Fitting a minibinder to a carrier domain from Chloroflexota

A hydrophobic patch bordered by charges poses a double problem. A binder has to cover the nonpolar side chains, yet any polar group that it shuts off from water needs a new partner. The target here, a carrier domain-containing protein from Chloroflexota, offered such a site, with leucines, isoleucines and a valine lying beside a serine and several acidic residues. A script edited a 91-residue minibinder against it, and each trial was compared with the parent sequence, meaning the best design up to that point. All structures and binding effects described here came from computation, not from measurement.

Target sequence: MTAKVIEQFILDDLLLGMRQDPIAPDESLISSGILDSLALLRLITFLEERFGIAIEDHEVMQENFETIARMEAFVAAKQPA

Starting binder sequence: NEEEEEEEEEKEFLKKIIKNYLAKFKRVSPRAYYKFRGFVEELLREIDDDDDVEEIKSKVKKYARLLLITDFAGDEKIAEILLEFLDELNQ

Predicted starting complex, target first:
């Protein structure tokens, strides 16, 4: 569910139809260059608003946001209860 | 009122820091300068429309972190400037 929400946002709002194929949960998004710095900022803002979490700047690291699977784990760890 | 004046003061201080670091980027890397300037221009409009300076500051810090791991990964000179920028905002 969380992973599908993230995938849909990336495809619809960040990539704007430039890619129609699904994004695998382990697909590289940072090192691959699929998402640039501004797109990633919009994604982080979306995660904060959609899942009710606060992401600190020191948490903005490749380990946390490289893939959809990483983002899902990060969001789950930050969510209350 | 006093709350409005204090927030305006904080916004002006933030703008001053951002402009100082734009000048630093301009001296060392045109690519860093234009990348950061484009983002800052969007934020300056938001500062005028949004009174929550802390949220804007948070976005600026996140963007600086993102530049470190995407556009300028491995660039020691730009990384040093970005880290100095982050340190100044965290005071």
């Amino acid at each position: 569910m969380t992973a599908k929400v993230i995938e849909q946002f990336i495809l619809d709002d960040l990539l704007l139809g430039m890619r129609q194929d699904p994004i695998a949960p382990d697909e590289s998004l940072i090192s691959s260059g699929i998402l640039d710095s501004l797109a990633l900022l919009r994604l982080i803002t979306f995660l904060e608003e959609r899942f009710g979490i606060a992401i600190e700047d020191h948490e903005v690291m490749q380990e946390n946001f490289e893939t959809i699977a990483r983002m899902e784990a990060f969001v789950a760890a930050k969510q209350p209860a | 009122n006093e709350e409005e004046e204090e927030e305006e003061e904080e916004k002006e201080f933030l703008k001053k820091i951002i402009k100082n670091y734009l000048a630093k980027f301009k001296r060392v890397s045109p690519r860093a300068y234009y990348k950061f300037r484009g983002f800052v221009e969007e934020l300056l409009r938001e500062i005028d429309d949004d009174d929550d300076v802390e949220e804007i500051k948070s976005k600026v810090k996140k963007y600086a972190r993102l530049l470190l791991i995407t556009d300028f990964a491995g660039d020691e000179k730009i990384a040093e400037i970005l880290l100095e920028f982050l340190d100044e905002l965290n005071q």

The starting binder met the target mainly through its third helix. There Lys62, Tyr63 and Leu66 lay over the surface around target Leu41, Lys61 and Arg65 met target Asp57, and Ile69 rested on target Met61. Phe39 reached in from helix 2, and Asp71 from the loop after helix 3.

Trial 1 made the edits K59T/T70S/A73K. Lys59, in helix 3, had only grazed target Leu41 and Thr45. In the loop, Thr70 had brushed target Ile30, Ser37 and Leu40, and Ala73 had no lasting contact. Predicted affinity rose, and the variant became the parent sequence. Thr59 settled against target Leu41, Lys73 hydrogen-bonded to target Gln62, and Ser70 kept the same light contacts. Binder Ile69 also reached target Val60, and Asp71 gained a hydrogen bond to the backbone of target Ser37. The long reach of lysine and a closer fit at position 59 may both have helped.

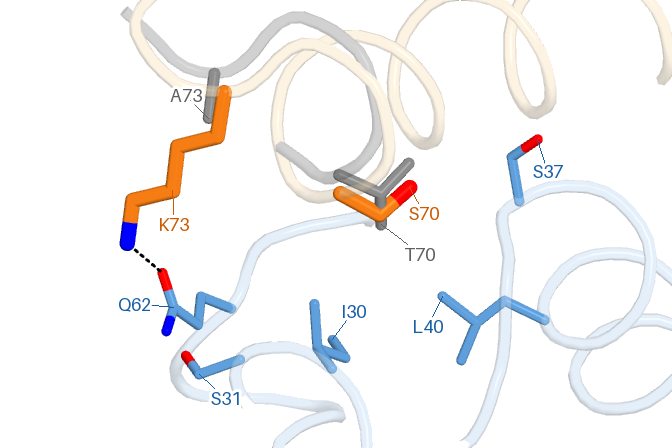
T70S and A73K near target Ile30, Ser37, Leu40 and Gln62, with old side chains in gray, new ones in orange and target residues in blue. Each close-up shows one of several predicted models, with close polar atoms joined by dashes; the discussion ignores those that don't recur across predictions.

Trial 2 introduced two tryptophans, F39W/L66W. Phe39 had leaned on target Leu41, while Leu66 had nestled among target Ser37, Leu40, Leu41, Ile44 and Val60. Predicted affinity fell sharply, and the edits were dropped. The binder could no longer be placed reliably on the target. The indole rings were probably too bulky for this snug region, although either one could have been responsible.

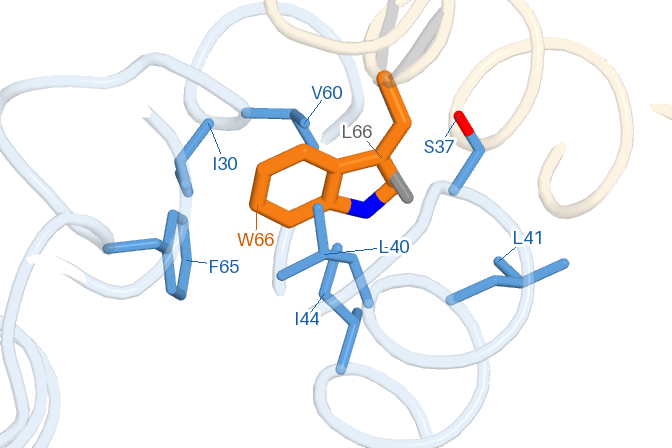
L66W among target Leu40, Leu41, Ile44 and Val60.

Trial 3 combined R65Y/S70V/D71E. Arg65 had lain against target Asp57 and Val60, forming a salt bridge with the aspartate. Ser70 had made only glancing contacts, and Asp71 had hydrogen-bonded to target Ser37, close to the like charge of target Asp36. The set was predicted to impair binding and was not kept. Tyr65 preserved the packing but not the salt bridge, Val70 touched target Asp36, and Glu71 retained the hydrogen bonds. Elsewhere, binder Lys35 lost a salt bridge to target Asp36, and Tyr63 a hydrogen bond to target Ser37. The lost polar pairs likely outweighed the added packing.

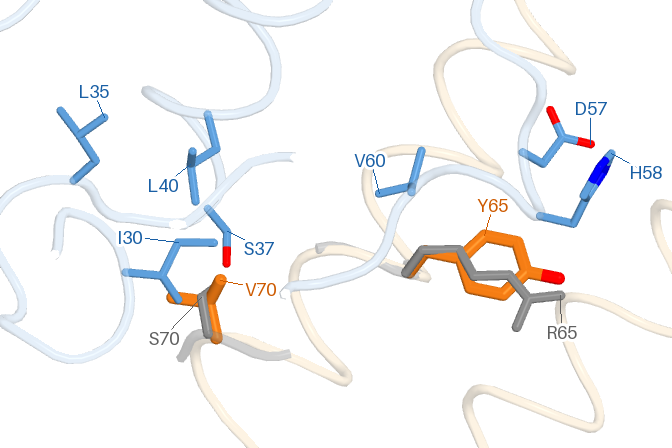
R65Y and S70V with target Ile30, Ser37, Asp57 and Val60.

Trial 4 paired two loop edits, D51T/D71E. Asp51 had no regular contact with the target, whereas Asp71 held the side chain and backbone of target Ser37. These edits were predicted to improve binding, and both entered the parent sequence. Glu71 kept the hydrogen bonds and now also lay against target Asp36, despite their shared charge. Thr51 stayed out of the interface, and binder Leu66 lost touch with target Ser37. The extra methylene of glutamate may have given an easier reach, but its effect could not be separated from that of D51T.

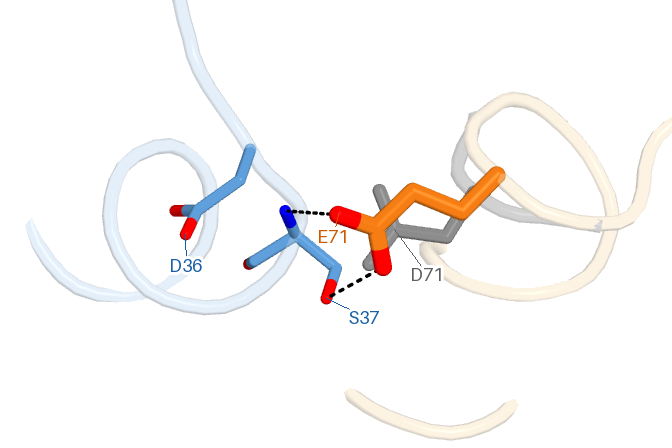
D71E beside target Asp36 and Ser37.

In trial 5, L66W/E71K replaced the leucine that covered target Leu40, Leu41, Ile44 and Val60, along with the glutamate bonded to target Ser37. A large fall in predicted affinity followed, and the parent sequence stood. No dependable model of the complex emerged. Tryptophan may again have crowded the patch, and lysine, though opposite in charge to target Asp36, cannot accept hydrogen bonds as a carboxylate does.

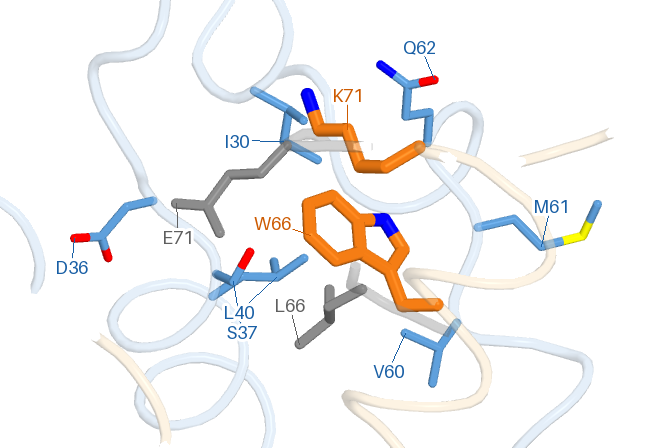
L66W and E71K with target Asp36, Ser37, Leu40 and Val60.

Trial 6 tested E12I/Y63F/L82A. Glu12 in helix 1 and Leu82 in helix 4 had no persistent target contacts. Tyr63 had hydrogen-bonded to target Ser37 and lain across that serine, Leu38 and Leu41. Predicted affinity fell steeply, so the edits were discarded. The binder shifted on the target, none of the new residues held a contact, and binder Lys35, Phe39 and Lys61 lost interactions. Removing the tyrosine hydroxyl may have loosened an anchor, or shrinking Leu82 may have disturbed the binder's own fold.

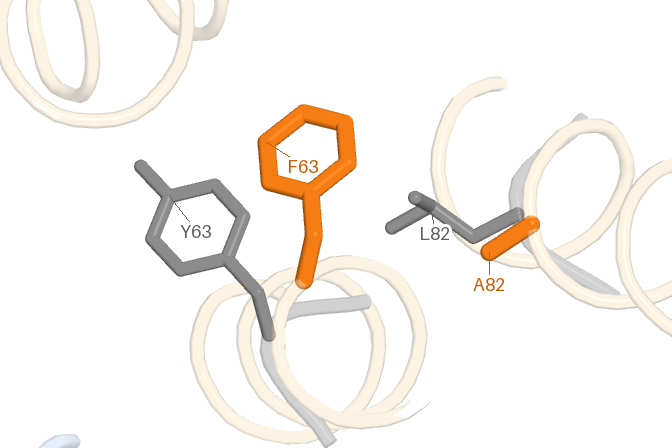
Y63F and L82A, with the old binder laid onto the new pose and no target residue near enough to draw.

Trial 7 changed two neighbors, I69V/S70L. Ile69 had contacted target Val60, Met61 and Gln62, while Ser70 had skimmed target Ile30, Ser37 and Leu40. The pair was predicted to impair binding greatly and was set aside. Leu70 reached target Ile30 and Gln62, but Val69 kept only a faint contact with target Val60, and binder Arg65 lost its salt bridge. Valine was probably too short, and the bulk added next door may have altered how the helix end sat.

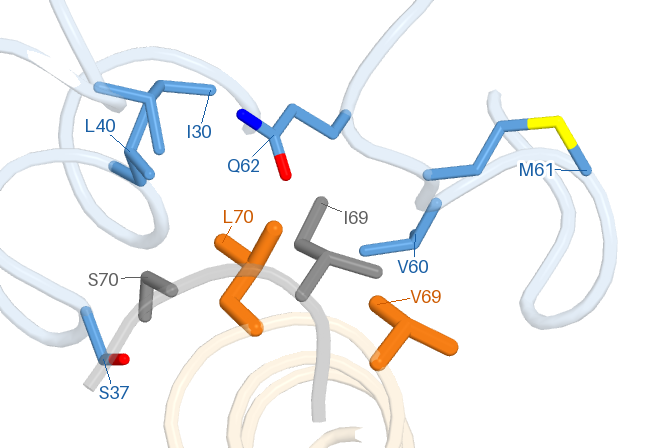
I69V and S70L near target Ile30, Val60, Met61 and Gln62.

Trial 8 made E3S/G38D/A64L, in helices 1, 2 and 3 respectively. None of the old residues had been in sustained contact with the target. Predicted affinity rose, and all three edits were carried forward. The new residues also stayed clear of the target, so the contacts did not explain the gain. Replacing a helical glycine or enlarging an alanine might have steadied the binder itself.

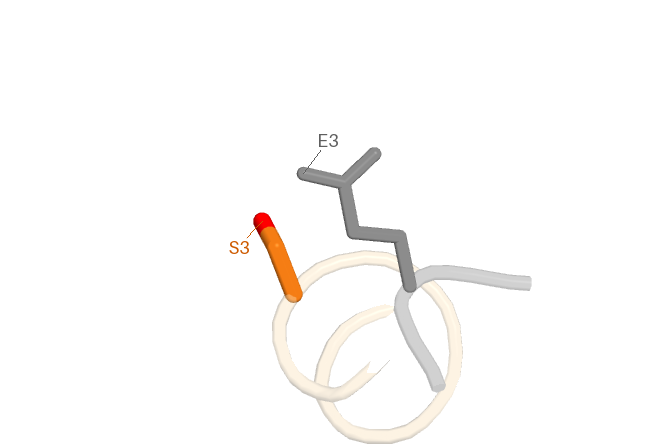
E3S, with no target residue close enough to be shown.

Trial 9 applied T59L/K62R/S70M. Thr59 had rested on target Leu41, and Ser70 had only its light contacts. Lys62 had formed a salt bridge with target Glu48, hydrogen-bonded to the backbone of target Ile55, and run along target Asp57 and Val60. Predicted affinity fell far below that of the parent sequence, which was retained. Arg62 kept the polar bonds but moved its packing to target Leu41 and Ile44. Leu59 scarcely met the target, while Met70 pressed against target Ile30, Asp36, Ser37 and Leu40. Binder Lys35 and Lys61 lost their salt bridges to target Asp36 and Asp57, suggesting that the larger side chains disturbed the surrounding fit.

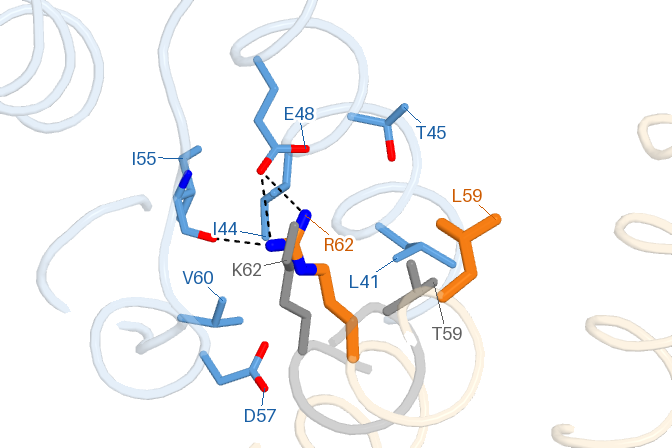
K62R and T59L with target Leu41, Ile44, Glu48 and Ile55.

Trial 10, K62E/I69A, altered the lysine paired with target Glu48 and the isoleucine lying on target Val60 and Met61. It was predicted to impair binding severely and was rejected. The binder's position became uncertain. Glutamate would face an acidic partner and alanine would cover little nonpolar surface, so both edits were plausible causes.

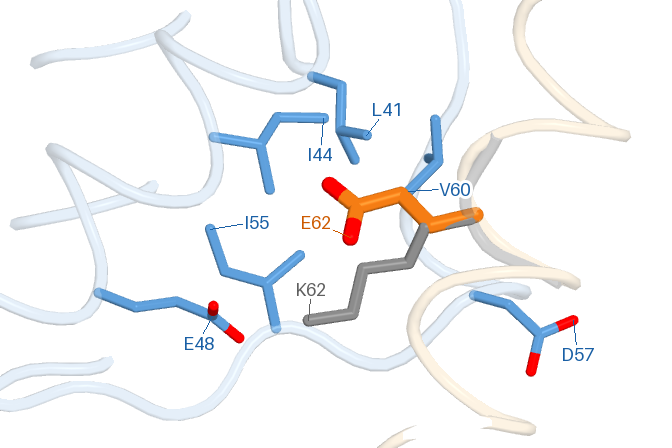
K62E, laid onto the earlier design's pose, near target Glu48, Ile55 and Asp57.

Trial 11 made K62H/E71L, at the residues that bonded to target Glu48 and Ile55 on one side and target Ser37 on the other. Again predicted affinity fell a long way, leaving the parent sequence unchanged. No trustworthy bound arrangement was found. Histidine, being shorter than lysine and mostly neutral, probably could not replace the salt bridge, and a leucine side chain cannot form hydrogen bonds.

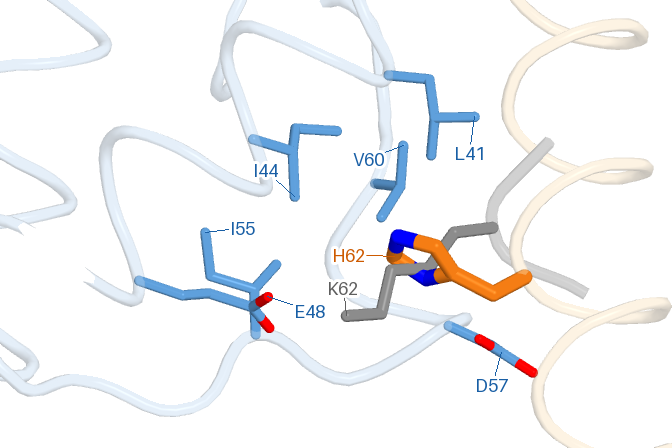
K62H beside target Ile44, Glu48, Ile55 and Asp57.

Trial 12 brought together K35Y/L66Q/E71G. Lys35, in helix 2, had paired with target Asp36, Leu66 had covered the hydrophobic patch, and Glu71 had held target Ser37. The edits were predicted to impair binding heavily, and none was kept. With no well-defined complex, the cause could only be inferred: a polar amide would sit poorly on the patch, while the other edits removed a charge pair and a hydrogen-bonding side chain.

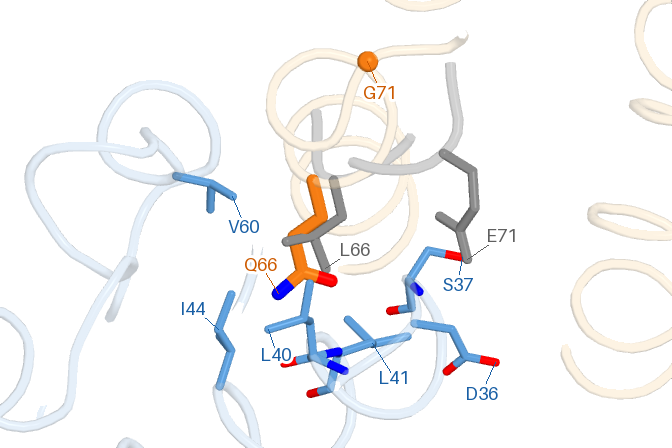
L66Q and E71G, laid onto the earlier design's pose, with target Asp36, Ser37, Leu40 and Leu41.

Trial 13 tested K35Y/R65K/I69L. Lys35 and Arg65 had formed salt bridges with target Asp36 and Asp57, and Ile69 had covered target Val60 and Met61. Predicted affinity fell, and the parent sequence stayed. Leu69 kept the contacts of isoleucine, but Tyr35 found no stable partner. Lys65 kept its packing while trading the salt bridge for a hydrogen bond to the backbone of target Asp57, and binder Tyr63 lost its bond to target Ser37. Weaker charge pairing was a likely cost.

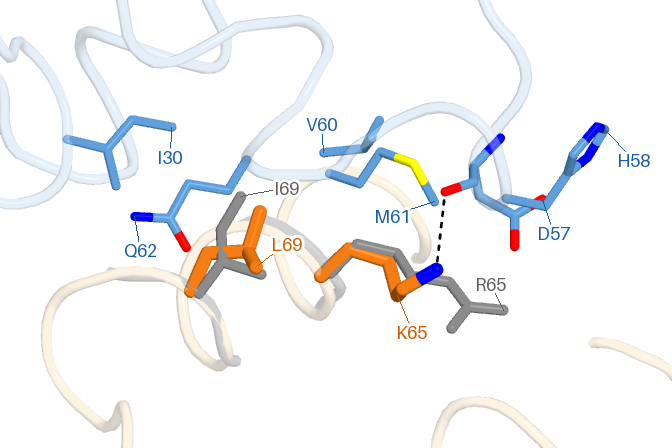
I69L and R65K near target Asp57, Val60 and Met61.

Trial 14 made E42G/L67Y. Glu42, in helix 2, had touched target Leu38 and formed a salt bridge with target Arg42, while Leu67 in helix 3 had just brushed target Ser37. Predicted affinity fell markedly, and the pair was dropped. The variant had no reliable placement. Glycine would remove the salt bridge and could weaken the helix, and tyrosine may not have fitted at position 67.

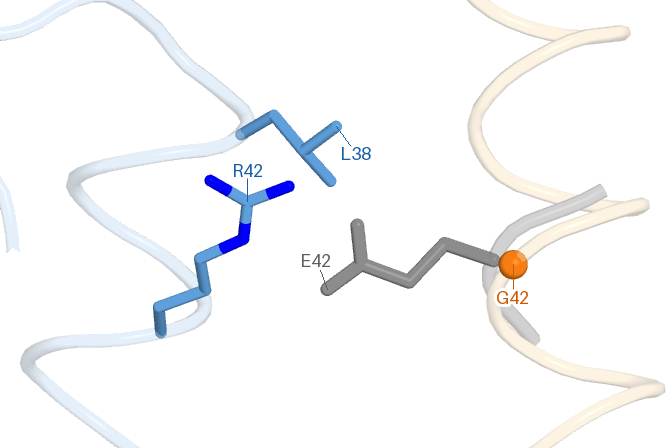
E42G, laid onto the earlier design's pose, beside target Leu38 and Arg42.

In trial 15, Y63M/L66I replaced the tyrosine spanning target Ser37, Leu38 and Leu41 and the leucine on the hydrophobic patch. The edits were predicted to impair binding and were not adopted. Met63 touched only target Leu41. Ile66 kept target Leu40, Leu41 and Ile44 and gained Ser37, but missed Val60. Binder Phe39 spread onto target Ser37 and Leu38, while Lys35 lost its salt bridge and binder Arg45 came near the like charge of target Arg42. Nonpolar character alone apparently could not replace the original shapes and the tyrosine hydroxyl.

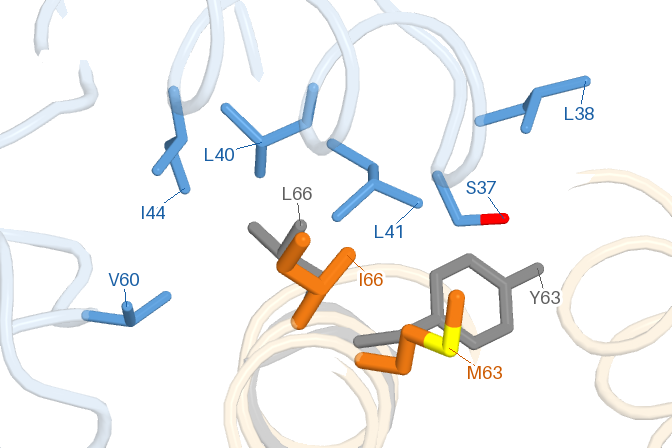
L66I and Y63M among target Ser37, Leu38, Leu41 and Val60.

Trial 16 combined L66S/E71L/L86F. Leu66 had covered the patch, Glu71 had bonded to target Ser37, and Leu86 in helix 4 had grazed target Asp57. The fall in predicted affinity was large, and the variant was abandoned. No clear binding mode remained. The first two edits probably mismatched the surface, placing a small polar group against hydrocarbon and hydrocarbon against hydrogen-bond donors.

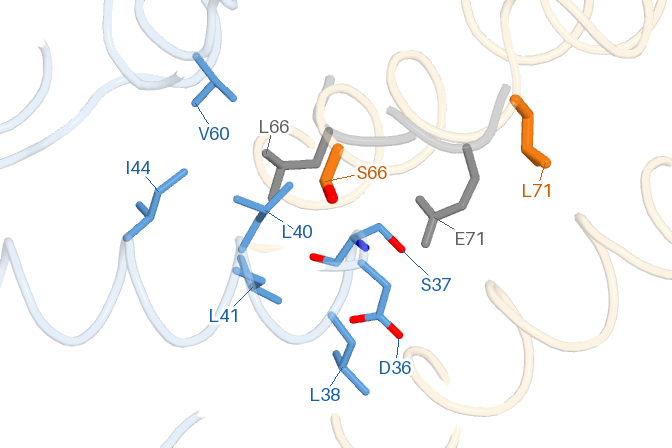
L66S and E71L, laid onto the earlier design's pose, with target Asp36, Ser37, Leu41 and Ile44.

Trial 17 made Y63L/R65K/L66Y along helix 3, where Tyr63 had bonded to target Ser37, Arg65 had paired with target Asp57, and Leu66 had met target Leu40, Leu41, Ile44 and Val60. These edits were predicted to impair binding strongly and were discarded. The complex could not be modelled with confidence. Tyr66 may have been too large, as suspected for tryptophan, and Leu63 lacked both ring and hydroxyl.

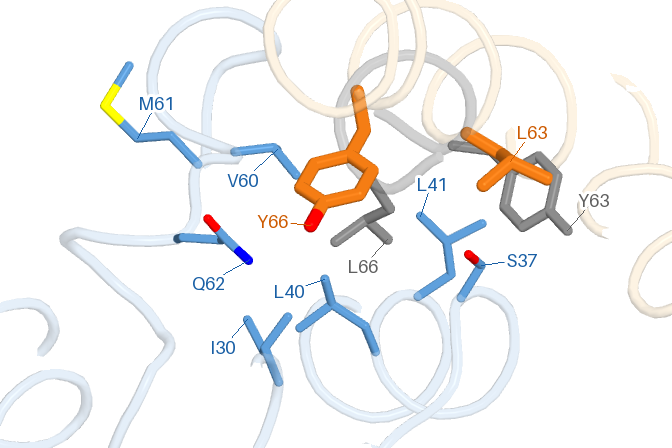
L66Y and Y63L near target Ser37, Leu40, Leu41 and Val60.

Trial 18 tested E42Q/Y63V/E71S. Glu42 had paired with target Arg42, while Tyr63 and Glu71 had both hydrogen-bonded to target Ser37. Predicted affinity fell sharply, and the parent sequence was retained. Gln42 made no lasting contact, Val63 reached only target Leu41, and Ser71 hardly met target Ser37. Binder Ile69 also slipped off target Val60. The combined loss of polar interactions probably accounted for the fall.

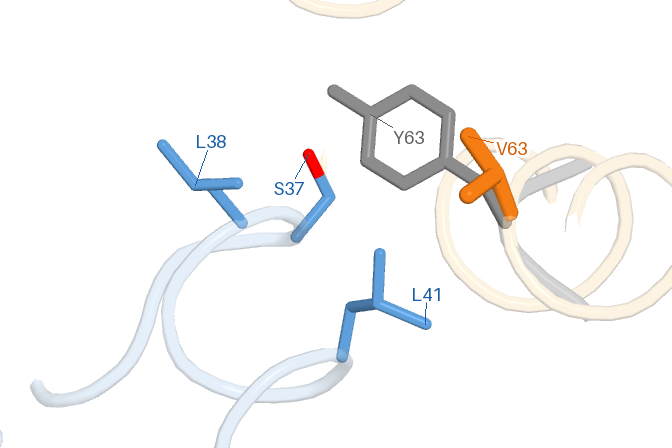
Y63V with target Ser37, Leu38 and Leu41.

The best design was therefore the one from trial 8. It carried E3S/G38D/D51T/K59T/A64L/T70S/D71E/A73K, and its predicted affinity was far above that of the starting binder.

Final binder sequence: NESEEEEEEEKEFLKKIIKNYLAKFKRVSPRAYYKFRDFVEELLREIDDDTDVEEIKSTVKKYLRLLLISEFKGDEKIAEILLEFLDELNQ

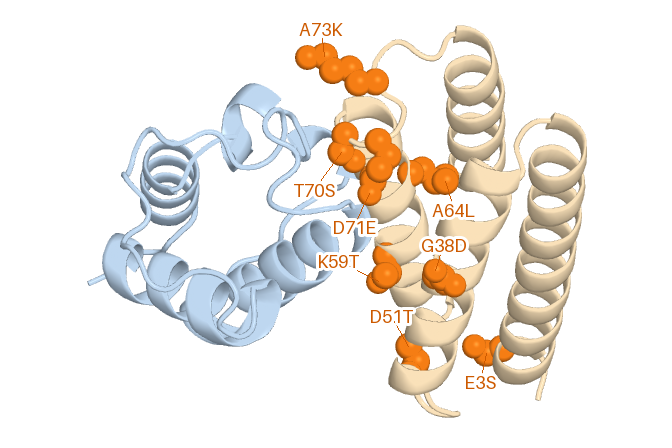
The whole final complex, with the target in pale blue, the binder in pale orange and side chains that differ from the start as orange spheres.

Because every trial changed several residues, the preferences at single positions remain inferences. At the center, the predictions favored a medium-sized aliphatic side chain, Leu66, on target Leu40, Leu41, Ile44 and Val60. Around it they favored Ile69 on target Val60 and Met61, Phe39 and Thr59 on target Leu41, and Tyr63, whose ring covered target Leu38 and Leu41. Target Ser37 was best served by hydrogen bonds from that tyrosine and from a carboxylate at position 71, with a small residue at position 70.

At the rim, the predictions favored complementary polar groups: binder Lys62 for target Glu48 and the Ile55 backbone, Lys61 and Arg65 for target Asp57, Lys35 for target Asp36, Glu42 for target Arg42, and Lys73 for target Gln62. They disfavored designs with aromatic or polar residues at 66, shorter ones at 69, larger nonpolar ones at 70, no acid at 71, or replacements for Lys62 and Tyr63. Extra packing did not appear to repay the loss of the surrounding salt bridges and hydrogen bonds.